User: My minibinder covers a face of human T cell receptor alpha variable 29/delta variable 5 made mostly of strands, with aromatic and aliphatic side chains bordered by polar groups. What makes a design better against this surface?

Target: QQKNDDQQVKQNSPSLSVQEGRISILNCDYTNSMFDYFLWYKKYPAEGPTFLISISSIKDKNEDGRFTVFLNKSAKHLSLHIVPSQPGDSAVYFCAAS

Starting binder: MSERIRIRVELRDEDGNVEVYEFEIDEDALARIDNLDDFLRAIEEHGRGRRVELPEDEALLEAIALALLALRDLGRRTVAFNFNGRLVRIERL

Modelled complex:
Amino acid sequence: QQKNDDQQVKQNSPSLSVQEGRISILNCDYTNSMFDYFLWYKKYPAEGPTFLISISSIKDKNEDGRFTVFLNKSAKHLSLHIVPSQPGDSAVYFCAAS
Amino acid sequence: MSERIRIRVELRDEDGNVEVYEFEIDEDALARIDNLDDFLRAIEEHGRGRRVELPEDEALLEAIALALLALRDLGRRTVAFNFNGRLVRIERL
Repeated sequence: QQKNDDQQVKQNSPSLSVQEGRISILNCDYTNSMFDYFLWYKKYPAEGPTFLISISSIKDKNEDGRFTVFLNKSAKHLSLHIVPSQPGDSAVYFCAAS
Repeated sequence: MSERIRIRVELRDEDGNVEVYEFEIDEDALARIDNLDDFLRAIEEHGRGRRVELPEDEALLEAIALALLALRDLGRRTVAFNFNGRLVRIERL
């Protein structure tokens, strides 16, 4: 129903293949305007996930080392920028919202 | 003495089918989970003899384990994310 659609989080390309020396960007869309906290995880096969970075809805940007998360509340869009990309960044990434 | 928390996880596939799993876990055990094996060990050790219905599919088990870690790391009562095309929603009851 409508409530289930409001809880939806989508990623178009969860897997990242690195182009060395470039910027890597992962995108996440959500539908529930009441979400106010978001995070990114990285995961290699057969390993536990690694927490990367989070952001509260009162900010539009958070930066920690090579990782920057941008939040656009009006578009309900969240992105993770990795600058510069390294070979070890090739992994699966997960966007979570609460 | 640590509290036991009750967890409900919903997994919705692309066709709209919903699977629901509920289980309990000690807060101390949750704090020590770093991967799927830790999660499975914690459920087995703290199940109180009750049968815990979890999926046999390893990918679904990983989705539930990841959901639990996200819930813990965010410090929230609910979290949602997409895992391998499934919408995963977890809540602390």

Model: All structures and binding effects here are computed, not measured. The binder's third helix lies against target Y37, L39, Y41, P49 and F94, while its third strand pairs with the target backbone at A97. Each variant is compared with the baseline, meaning the best design so far.

User: What happens with R76I in a loop, F83M in the third strand and R89Q in the fourth?

Model: The modelled interface deteriorates sharply, so the start remains the baseline. Binder R76 forms a salt bridge with target D36, F83 rests on target F94, and R89 on target Q7. Isoleucine cannot keep that charge pair, which may matter, but the variant cannot be placed reliably and no single swap can be blamed.

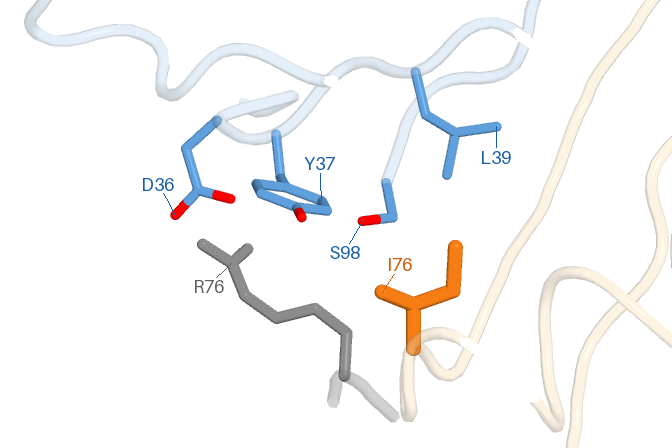
R76I beside target D36, Y37, L39 and S98, with the old side chain gray, the new one orange and target residues blue. Only one of the repeated predictions is pictured each time, with dashes for its possible hydrogen bonds; the text goes by what most predictions agree on, which may be fewer bonds.

User: How about L69M in the third helix, with F81L and F83L in the third strand?

Model: This variant ranks lower and is dropped. Methionine keeps the contacts with target Y41 and P49, and the leucines still meet target A96 and F94. The contacts don't explain the decline, though leucines may fill the space less fully than aromatic rings.

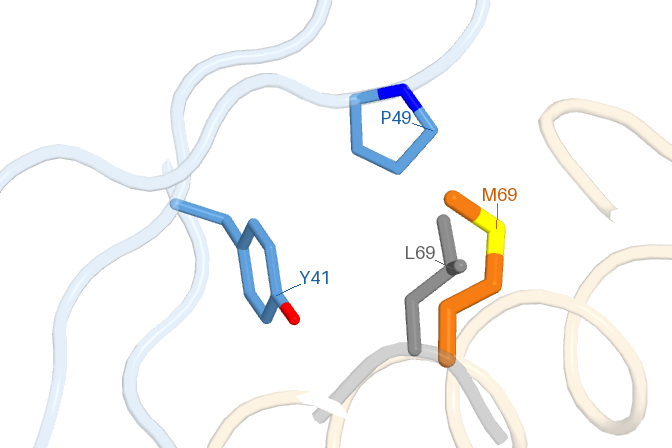
L69M next to target Y41 and P49.

User: And R12E in the first strand, with L66Y and A70V in the third helix?

Model: Together they are predicted to improve binding greatly, and all three enter the baseline. Binder A70 hardly reaches the target, whereas valine nestles against target Y41 and F94, plausibly filling a hydrophobic gap. Binder Y66 lies on target K43 and P49, where leucine met Y41, P49 and F94. Position 12 gives up its packing against target N4. The swaps' separate shares are unknown.

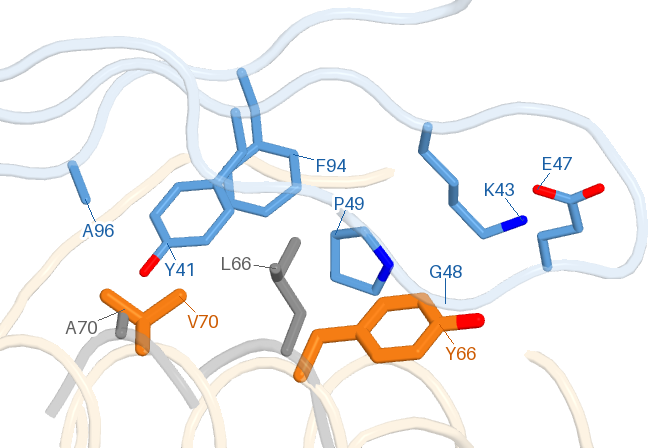
L66Y and A70V among target Y41, K43, P49 and F94.

User: What of D15W in a loop, G16W in the second strand and L74Q in the third helix?

Model: They are expected to reduce affinity substantially, so none stays. The tryptophans engage the target's first few residues, which the originals only graze, but the binder shifts and its L69 leaves target Y41 and P49. Binder Q74 keeps target Y37 but loses L39, perhaps because an amide suits that nonpolar patch poorly.

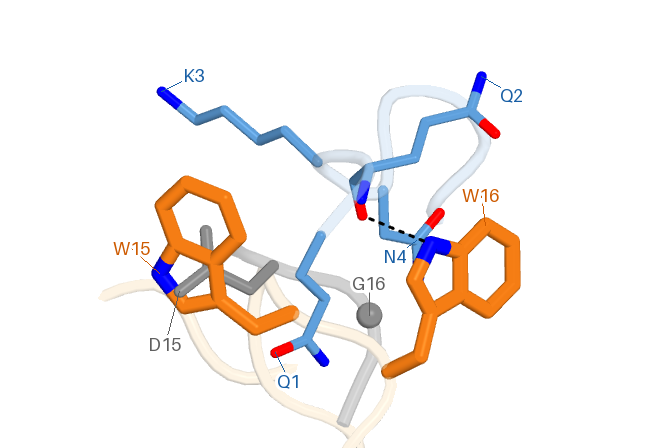
D15W and G16W with target Q1, Q2, K3 and N4.

User: What does the loop swap D34Q do alone?

Model: The ranking is essentially unchanged, and the baseline stands. Aspartate only brushes target G48 and P49, and glutamine finds no lasting partner, suggesting a peripheral position.

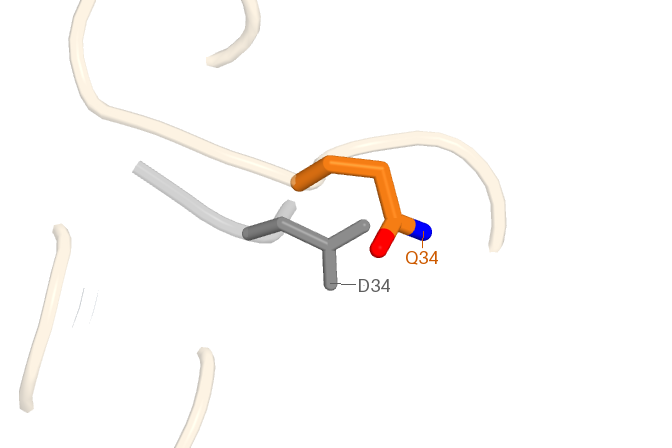
D34Q, with no target residue near enough to draw.

User: Suppose the third helix takes V70L and D73I, and the third strand A80M.

Model: That is predicted to destabilize the complex severely and is not kept. Binder D73 hydrogen-bonds to target Y41, which an isoleucine side chain cannot do. In a shifted pose, binder L70 meets target L39 instead of Y41 and F94. Binder M80 preserves the backbone pairing and adds target Q8 and F35, so the damage may lie mainly in the helix.

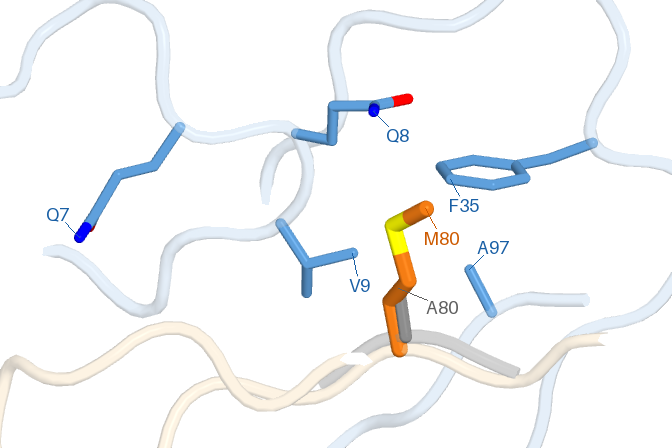
A80M near target Q8, F35 and A97.

User: How do the strand swaps G16W, A80L and N82W fare?

Model: They rank far lower, leaving the baseline in place. Binder G16 sits at the fringe by target K3, A80 pairs with target A97, and N82 hydrogen-bonds to the backbone of target V9. Bulky replacements might crowd the strand pairing, but there is no dependable pose to confirm it.

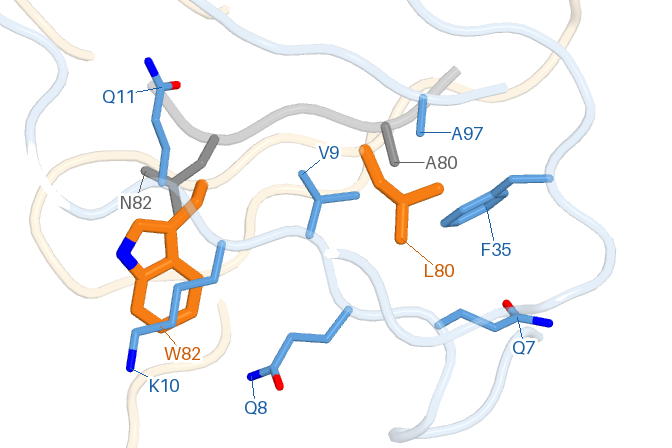
A80L and N82W with target Q8, V9, Q11, F35 and A97.

User: What about N35D in a loop, with T78Q and R89S in the strands?

Model: The modelled interface deteriorates, and these are set aside. Binder Q78 retains the backbone hydrogen bond to target S98, but the short S89 loses arginine's packing against target Q7, and D35 loses a faint contact with target G48. Binder L69 and V70 also shed hydrophobic contacts, which may contribute.

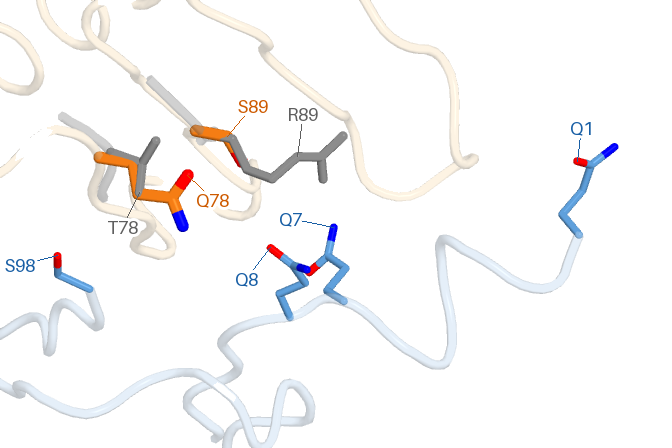
R89S and T78Q with target Q1, Q7, Q8 and S98.

User: And Y66L in the third helix, with the loop swaps D34V and R76N?

Model: This set is predicted to impair binding, so the baseline holds. Binder L66 still covers target K43 and P49, and V34 gains a backbone hydrogen bond with target G48. However, N76 loses arginine's hold on target D36, Y37 and S98. That may be the cost, even though binder R77 takes over the salt bridge.

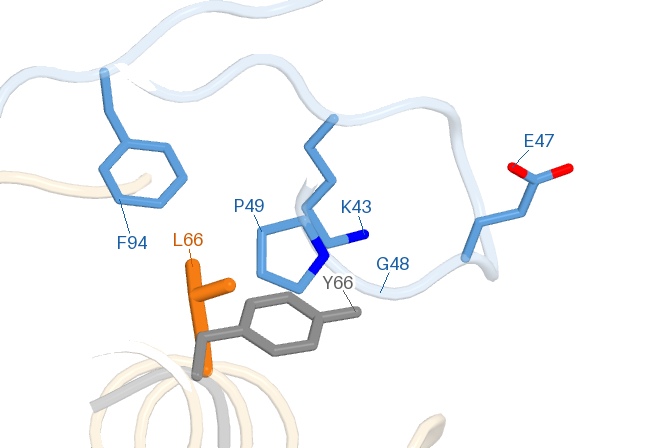
Y66L beside target K43, P49 and F94.

User: What follows from N35S and R76A in the loops, plus V79N in the third strand?

Model: Expected affinity falls steeply, and nothing carries forward. Alanine cannot pair with target D36 as arginine does, while binder N35 and V79 have only marginal target contacts to lose. No trustworthy pose emerges, so pointing to the arginine is only an inference.

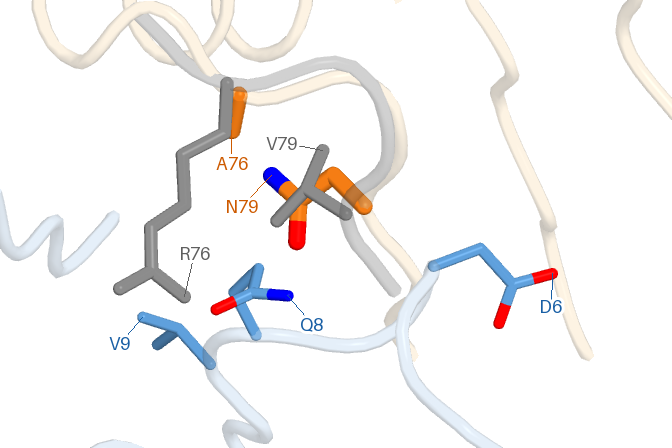
R76A and V79N, with the old binder laid onto the new pose, near target D6, Q8 and V9.

User: How does N82Q do by itself in the third strand?

Model: It ranks about level, so asparagine stays. The longer amide hydrogen-bonds to the target backbone at Q11 instead of V9, apparently an even trade.

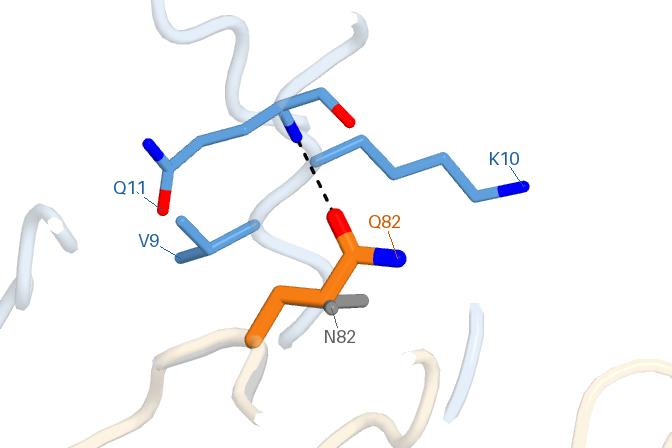
N82Q alongside target V9, K10 and Q11.

User: And N82I at the same position?

Model: Isoleucine is expected to reduce affinity and is not adopted. It lies against target V9, K10 and Q11, but its side chain offers no hydrogen bond. Since both amides do better, this stretch of target backbone seems to prefer a polar partner.

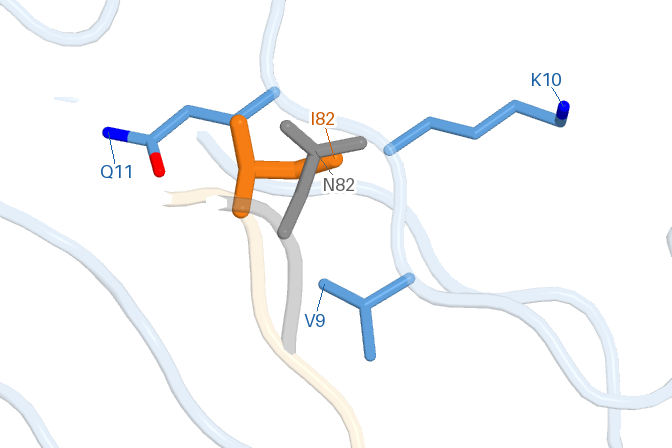
N82I alongside target V9, K10 and Q11.

User: What if D34Q comes with L69I in the third helix and F83W in the third strand?

Model: The modelled interface improves, making this the baseline. Tryptophan keeps phenylalanine's contacts with target K43 and F94, and its larger ring also reaches V92. Binder I69 holds target P49 but loses Y41, and Q34 remains marginal. Wider hydrophobic coverage by the tryptophan is a plausible reason, though no variant isolates it.

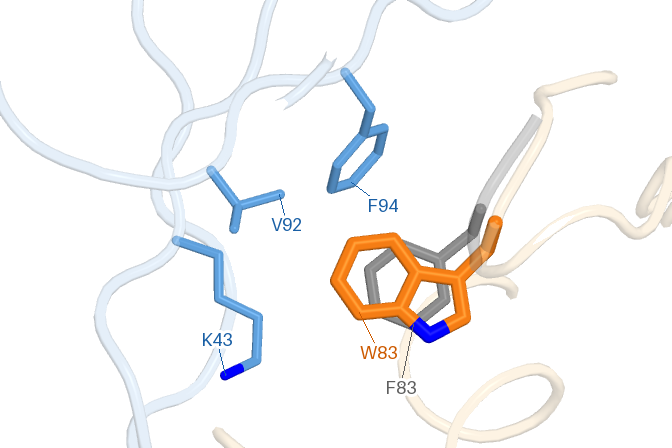
F83W against target K43, V92 and F94.

User: What does L74A do in the third helix?

Model: It is predicted to stabilize the complex and joins the baseline. Alanine still touches target Y37 and L39, while binder R76 now packs against target S98 and no longer bonds to its backbone. The contacts give no clear cause, but a small nonpolar side chain may fit more easily than leucine or glutamine.

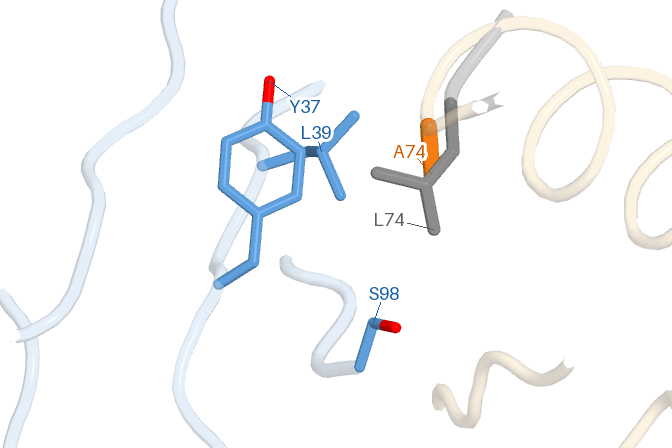
L74A near target Y37, L39 and S98.

User: Which design is best overall, and what does this target want?

Model: The best carries R12E, D34Q, L66Y, L69I, A70V, L74A and F83W. It ranks far higher than the start, with a confidently predicted interface.

Final binder: MSERIRIRVELEDEDGNVEVYEFEIDEDALARIQNLDDFLRAIEEHGRGRRVELPEDEALLEAIAYALIVLRDAGRRTVAFNWNGRLVRIERL

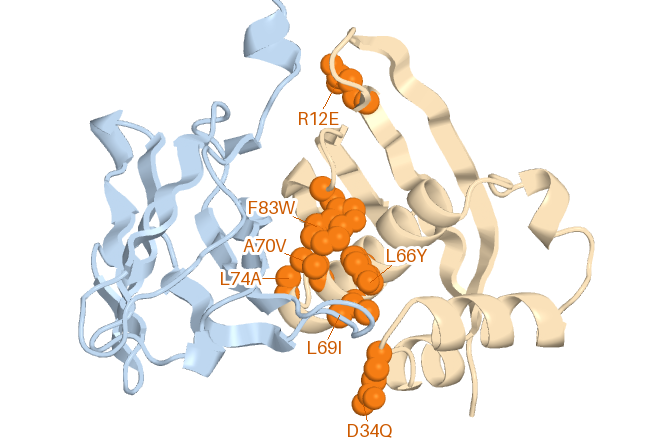
The whole final complex, with the target pale blue, the binder pale orange and side chains that differ from the start as orange spheres.

The predictions favor a binder helix with closely fitted hydrophobic side chains: Y66 and I69 over target P49, V70 against target Y41 and F94, and a small A74 by target Y37 and L39. On the binder's third strand, they favor aromatic F81 and W83 around target F94, with A80 pairing to target A97. Of the retained swaps, only L74A shows a predicted benefit by itself.

They also favor polar partners: binder D73 for target Y41, R76 for target D36 and S98, and an amide at binder position 82, although its hydrogen bond is not seen in the final model. They disfavor isoleucine there. Less certainly, because those swaps come in groups, they argue against removing binder D73 or R76, shrinking the strand aromatics, or adding bulk at binder positions 15, 16 and 80.